# Side-chain chemistry of a minibinder against a TerB family protein

A protein surface that mixes exposed hydrophobic side chains with charged ones poses a chemical problem: a binder must cover the nonpolar groups without leaving nearby charges cut off from water or a partner. The site considered here is such a surface, a mostly helical region of a TerB family tellurite resistance protein from a Saprospiraceae bacterium.

Target sequence: MSNVFRSIKDSEYQQILDAVPLIAILIGAADDHFDPVEKEWAKKIVHIRTFAHDIDLKPIYQDLEPEFEKRLNALWKELPKTSAERNKNISSRLSGLNVIFPKLHPRIASGIYEGLLDYAEQIAKASGGFMRMLSVSQEENEWIGLPMLDPVFFEDEEE

Starting minibinder, 68 residues: GMTVEEQLMRAFDKVAELSEEEQFQRVLAAYLASLGGEPTEEDRRRARKLVSDVLLAWQRREARKAGR

A model of the two together, with the target as the first chain:
């Protein structure tokens, strides 16, 4: 855990970590099915972020990666089975970040917020069969924009 | 001429046999060297973002070429 997270509790840091597999499910799963190919892409993006993400933020993914698959599977098992109820549950859980982000330096919070938006987009692009599923190219999936999160802007510091 | 993204895709093709982390570091280093002069911190952040995005796109393309 990086020093930039000393302003929040361990449980709040875990909520940031959990946001990633929750988004993978929100965007990548359909009804009662989460395709193994989609799970593998969810893992691949996390793995790449351990070394390729923003230098100040990649420690999040380095902490997450060793437990990611276990956590993803556990969340999938405990979440509601219909997409409507599941997405509502995930949205409620993710909205908890709106209380957490203000406790972080604005640059860090903004970076996490943008990284989660990008993760949702990468899951959507990597979803298996997106070329064969016309609905992906024509579907307006409003969850990709993560509407339950308050936008986090970074402004220059006075220093 | 080739776009920067197309040039980076070709760079990843040249290092395809390395581990993903080595691929990233090699292509990032080559890209930064190509900018001329000393990269600023902003140059480094933008380069990292660009090279990581291209790596993900390259991985998706390689998966499609394998028919998987």
């Amino acid at each position: 855990m990086s020093n930039v997270f000393r302003s929040i509790k361990d449980s709040e840091y875990q909520q940031i970590l959990d946001a990633v597999p929750l988004i993978a499910i929100l965007i990548g799963a359909a009804d009662d099915h989460f395709d193994p190919v989609e799970k593998e892409w969810a893992k691949k993006i996390v793995h790449i972020r351990t070394f390729a993400h923003d230098i100040d933020l990649k420690p999040i993914y380095q902490d997450l990666e060793p437990e990611f698959e276990k956590r993803l599977n556990a969340l999938w098992k405990e979440l509601p089975k219909t997409s409507a109820e599941r997405n509502k549950n995930i949205s409620s859980r993710l909205s908890g970040l709106n209380v957490i982000f203000p406790k972080l330096h604005p640059r860090i919070a903004s970076g996490i917020y943008e990284g989660l938006l990008d993760y949702a987009e990468q899951i959507a692009k990597a979803s298996g069969g997106f070329m064969r599923m016309l609905s992906v190219s024509q579907e307006e999936n409003e969850w990709i924009g993560l509407p339950m999160l308050d936008p986090v802007f970074f402004e220059d510091e006075e220093e | 001429g080739m776009t920067v993204e197309e040039q980076l895709m070709r760079a990843f093709d040249k290092v395809a046999e390395l581990s993903e982390e080595e691929q990233f570091q090699r292509v990032l280093a080559a890209y930064l060297a190509s900018l001329g002069g000393e990269p600023t911190e902003e140059d480094r952040r933008r380069a990292r973002k660009l090279v990581s995005d291209v790596l993900l796109a390259w991985q998706r393309r390689e998966a499609r070429k394998a028919g998987r």

All structures and binding effects described here are computed, and none was measured. Each round mutates the reference, meaning the best design so far, and is judged against it.

## 1. R to N at position 45

Mutating R to N at position 45 is expected to hurt binding. On the binder's third helix, R45 only grazes target D54, whereas N45 rests against it and forms a hydrogen bond. However, binder R48 loses its hydrogen bond to the backbone of target F51, and binder L55 loses contact with F51. These losses may outweigh the local gain.

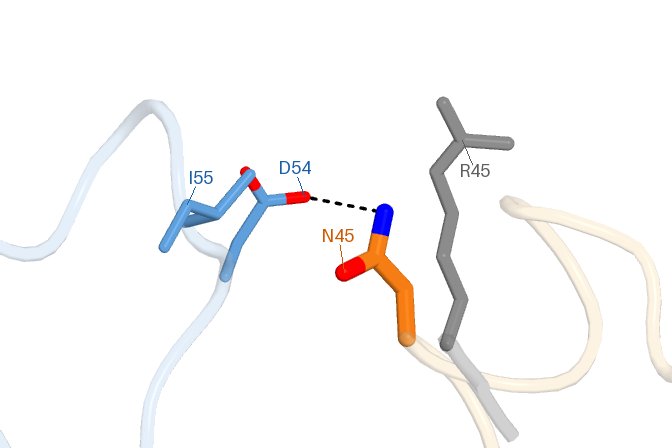
R to N at position 45, with the old side chain in gray, the new one in orange and target D54 and I55 in blue. Dashes in these pictures mark polar contacts in a single prediction; a bond that most other predictions lack is treated as absent in the text.

## 2. E to K at position 20

With E to K at position 20, predicted binding is greatly reduced. E20, on the binder's second helix, forms a salt bridge with target K44 and a hydrogen bond to target H47. The lysine variant cannot be placed reliably, plausibly because it sets a positive charge against K44.

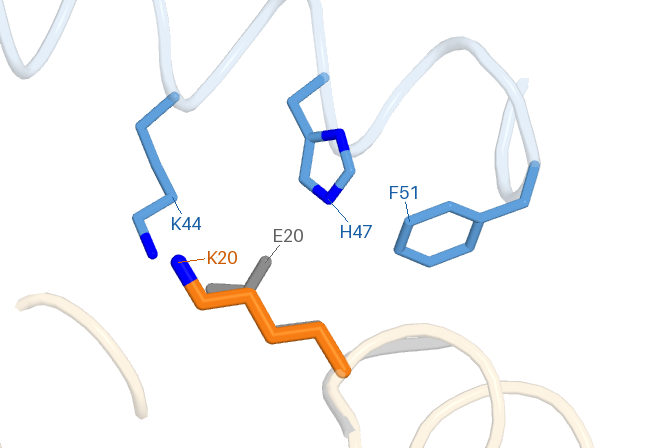
E to K at position 20, overlaid on the reference pose near target K44, H47 and F51.

## 3. E to N at position 21 and R to Q at position 60

Combining E to N at position 21 with R to Q at position 60 is expected to reduce affinity. Binder residue 21 touches target F51 in either form. Binder Q60 retains arginine's contact with target W41, but neither its packing against target K125 nor its hydrogen bond to target Q122. Glutamine's shorter reach may be responsible, although the mutations are not tested separately.

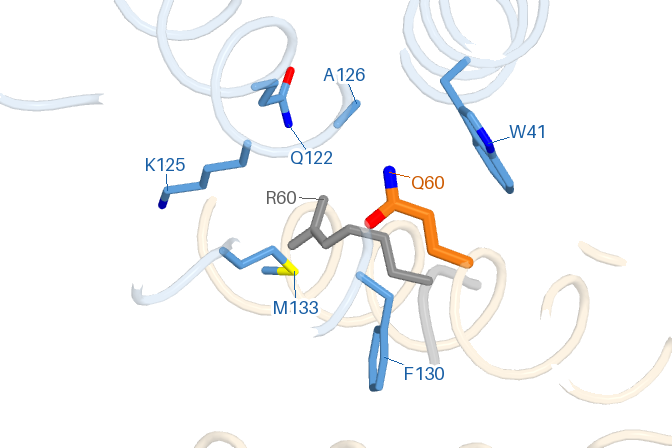
R to Q at position 60, with target residues including W41, Q122, K125 and A126.

## 4. E to Q at position 20

Changing E to Q at position 20 makes the design far less likely to bind, by the model. No dependable bound arrangement emerges. Glutamine is about the size of glutamate and could still hydrogen-bond to target H47, but it cannot form a salt bridge with target K44. Together with round 2, this suggests that the negative charge itself matters.

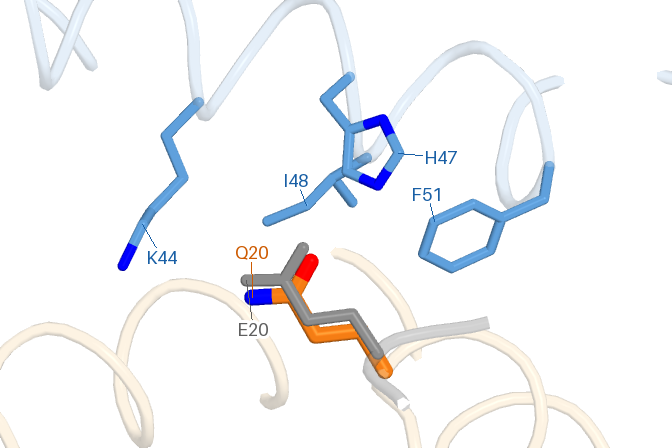
E to Q at position 20, beside target K44, H47, I48 and F51.

## 5. E to D at position 20

With E to D at position 20, predicted binding is improved. Aspartate preserves the salt bridge with target K44 and the hydrogen bond to target H47, and adds packing against target F51. Binder Q59 also gains contact with K44. The shorter acid appears to supply the same charge with a closer fit, and this variant becomes the reference.

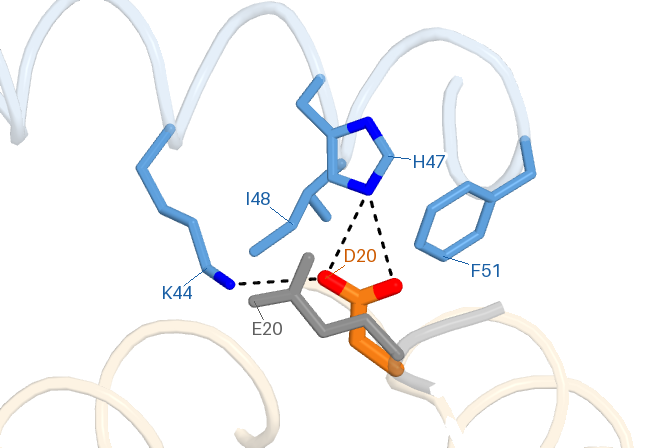
E to D at position 20, beside target K44, H47, I48 and F51.

## 6. E to V at position 21 and F to L at position 24

Together, E to V at position 21 and F to L at position 24 are expected to hurt binding severely. In the reference, binder E21 and F24 both lie against target F51, and F24 also covers target A52. The variant has no trustworthy placement. Both replacements are nonpolar, so hydrophobicity alone seems insufficient, but either mutation could be the cause.

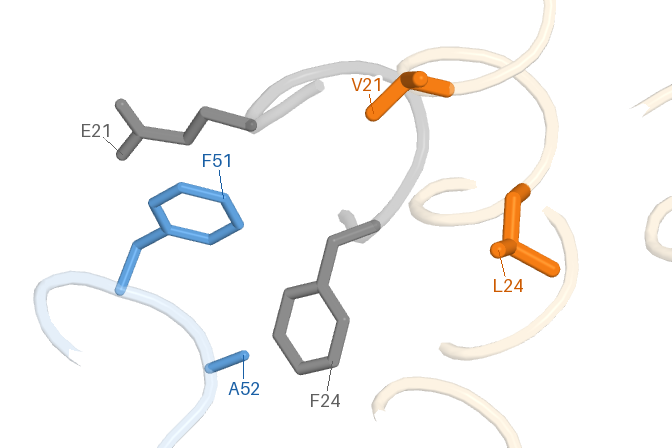
E to V at position 21 and F to L at position 24, overlaid on the reference pose near target F51 and A52.

## 7. F to I at position 24 and L to K at position 28

Predicted binding is sharply reduced by F to I at position 24 with L to K at position 28. Binder L28 has no consistent target contact in the reference, and the variant's binding mode is uncertain. Isoleucine may fail to replace the aromatic ring against target F51 and A52, or lysine may disturb the binder's own packing.

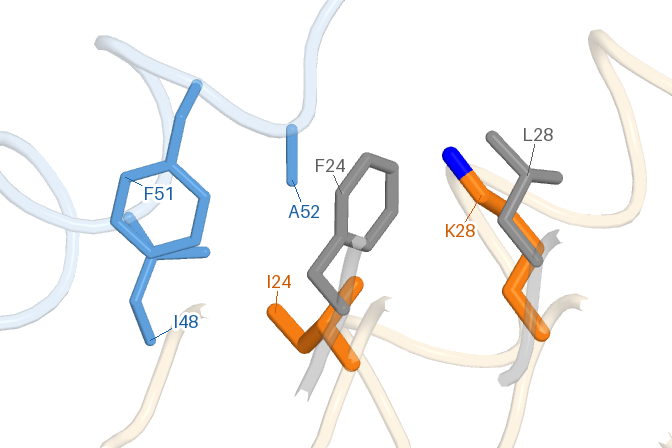
F to I at position 24 and L to K at position 28, with target I48, F51 and A52.

## 8. F to M at position 24 and R to Q at position 60

Pairing F to M at position 24 with R to Q at position 60 is expected to reduce affinity greatly. Binder M24 still meets target F51 and A52, and binder Q60 still meets target W41. Hydrogen bonds are lost, however, from position 60 to target Q122 and from binder R48 to the F51 backbone. Those losses may contribute, as may exchanging a rigid ring for a flexible chain.

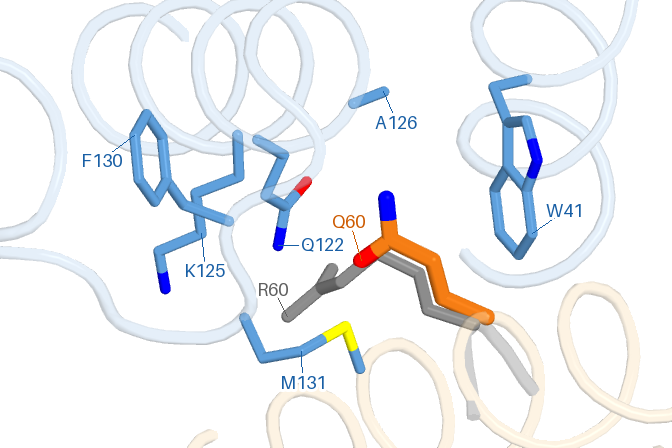
R to Q at position 60, with target residues including W41, Q122, K125 and F130.

## 9. F to Q at position 24 and L to Q at position 56

A design carrying F to Q at position 24 and L to Q at position 56 is much less likely to bind, by the model. Binder L56 sits among target W41, I45, I48 and Q122 in the reference, while F24 covers target F51 and A52. The variant cannot be positioned with confidence. Burying polar amides against these largely nonpolar surfaces is probably costly, though each mutation's share is unknown.

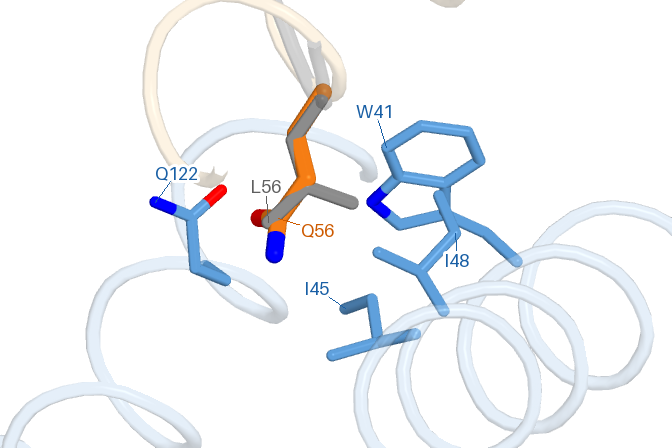
L to Q at position 56, overlaid on the reference pose among target W41, I45, I48 and Q122.

## 10. E to D at position 42 and S to T at position 52

Together, E to D at position 42 and S to T at position 52 are expected to help binding. Either acid at binder position 42 lies near the like charge of target D156. Binder T52 keeps serine's packing against target A52 and adds a hydrogen bond to its backbone. That bond or threonine's extra methyl group could explain the gain, but the round does not isolate the cause. Both mutations enter the reference.

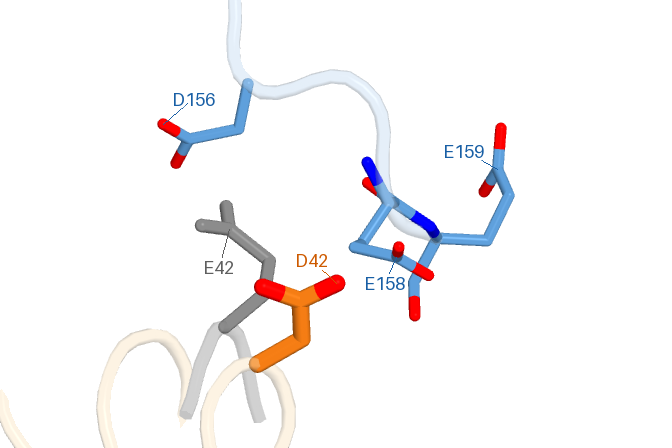
E to D at position 42, near target D156, E158 and E159.

## 11. R to E at position 48

Mutating R to E at position 48 greatly reduces predicted binding. Binder R48 leans on target A52, whereas E48 makes no lasting contact, and the salt bridge between binder K49 and target D118 also disappears. Glutamate may be too short to pack here, and its charge may be unwelcome near target D54.

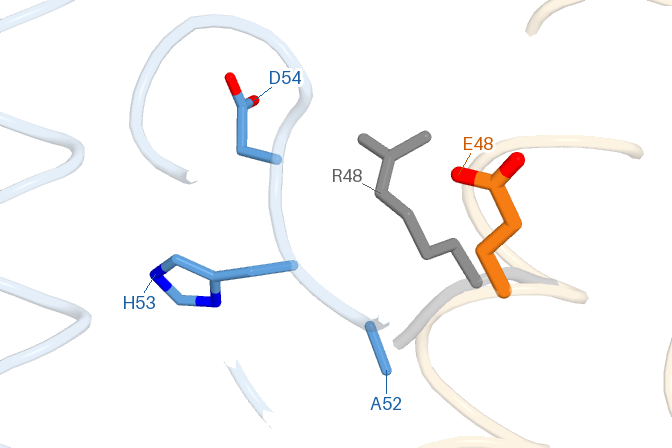
R to E at position 48, beside target A52, H53 and D54.

## 12. Q to L at position 59

Changing Q to L at position 59 is expected to enhance affinity. Binder Q59 touches only target W41 in the current reference, while L59 also lies against target K44 and I48. Binder D20 gains contact with I48 as well. Leucine likely suits the surface formed by the tryptophan, the isoleucine and the hydrocarbon stem of the lysine. L59 is carried forward.

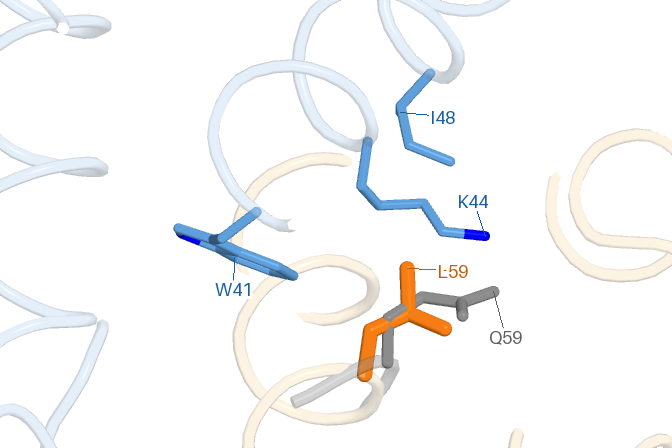
Q to L at position 59, with target W41, K44 and I48.

## 13. L to E at position 59

With L to E at position 59, predicted binding is essentially unchanged. Glutamate gives up contact with target I48 but stays against target W41 and K44, forming a salt bridge with the latter. Charge pairing seems to compensate for the lost nonpolar contact, giving this position an alternative way to engage the site. The reference keeps L59.

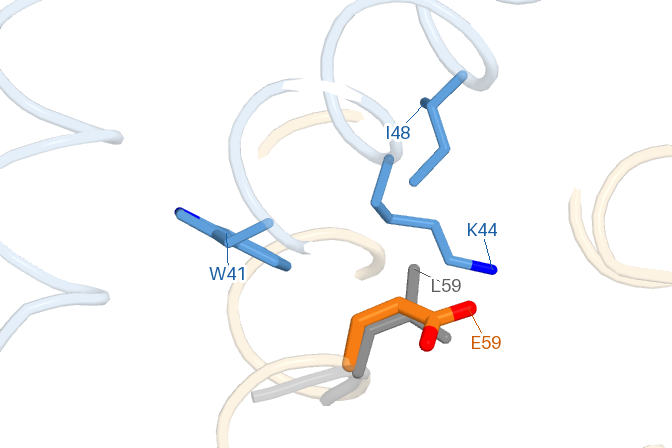
L to E at position 59, with target W41, K44 and I48.

## 14. D to E at position 20 and T to V at position 52

Combining D to E at position 20 with T to V at position 52 leaves the design about as likely to bind, by the model. Binder E20 keeps the salt bridge with target K44 and contact with target I48, trading contact with target F51 for a hydrogen bond to target H47, which D20 no longer makes in this reference. Binder V52 rests on target A52 as T52 does. Since aspartate is preferred in round 5, the mutations may offset each other. Neither is retained.

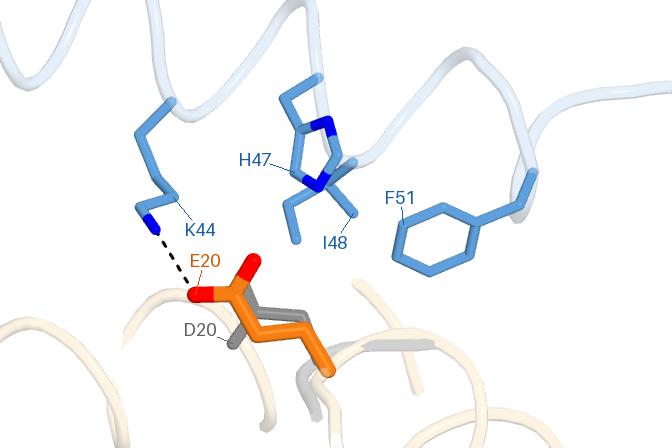
D to E at position 20, beside target K44, H47, I48 and F51.

## 15. F to R at position 24

Mutating F to R at position 24 is expected to hurt binding greatly. Arginine still touches target F51 and A52, but the binder shifts, separating its R48 from target A52 and breaking the salt bridge from its K49 to target D118. This single mutation suggests that the phenyl ring helps seat the whole binder in a way that a flexible, charged chain cannot.

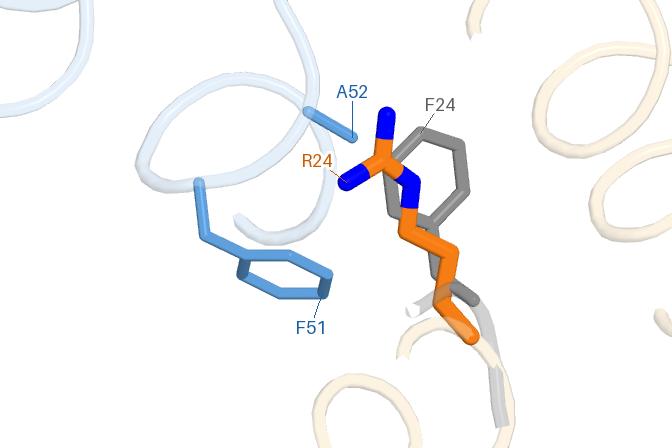
F to R at position 24, beside target F51 and A52.

## 16. D to E at position 42

Predicted binding is about the same after D to E at position 42. Neither residue holds a persistent target contact here, and the reference keeps D42. This indifference suggests that the gain in round 10 comes mainly from T52.

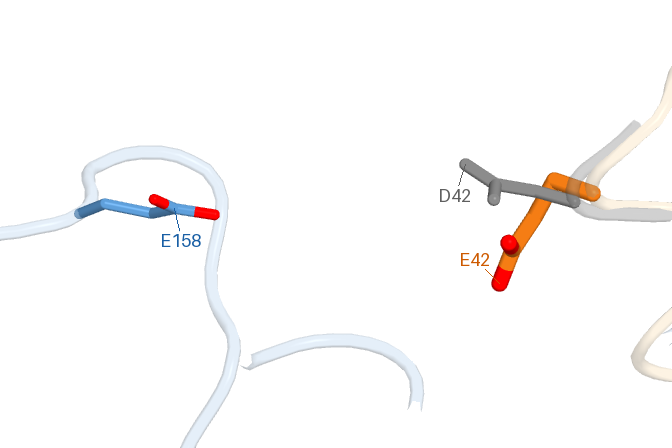
D to E at position 42, with target E158.

## The resulting design and what the target favors

The best design overall is the reference established in round 12: GMTVEEQLMRAFDKVAELSDEEQFQRVLAAYLASLGGEPTEDDRRRARKLVTDVLLAWLRREARKAGR

It carries E to D at position 20, E to D at position 42, S to T at position 52 and Q to L at position 59. Its predicted binding is greatly improved over the start, and its interface is modelled with confidence.

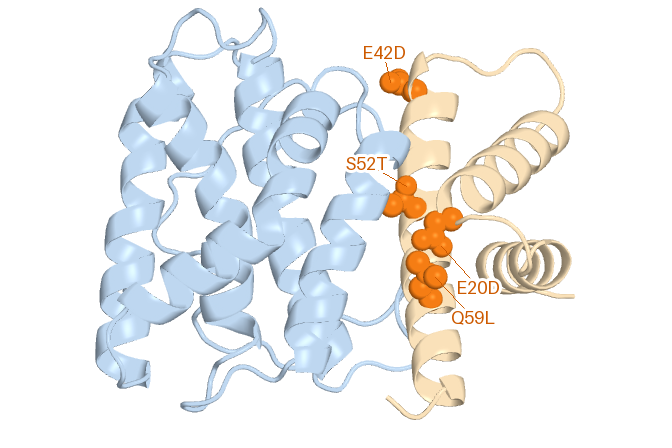
The whole final complex, with the target in pale blue, the binder in pale orange and side chains that differ from the start as orange spheres.

On the binder's second helix, the predictions favor an acid at position 20 to pair with target K44, with aspartate ahead in the direct comparison. They also favor phenylalanine at position 24 against target F51 and A52. Every design lacking F24 fares far worse, although only arginine is tested alone.

On the third helix, they favor arginine at position 48 and a small branched residue such as threonine at position 52, both against target A52. The T52 hydrogen bond is absent from the final model, so packing may matter more. Binder L56 covers target W41, I45 and I48, and position 59 accepts either leucine for packing or glutamate for pairing with target K44. Binder K49 pairs with target D118 and binder R60 hydrogen-bonds to target Q122, though their individual contributions, like that of L56, are not isolated.

The predictions argue against neutralizing or reversing the charge at position 20, removing the ring at position 24 and placing an acid at position 48. More tentatively, they disfavor making position 56 polar or shortening R60.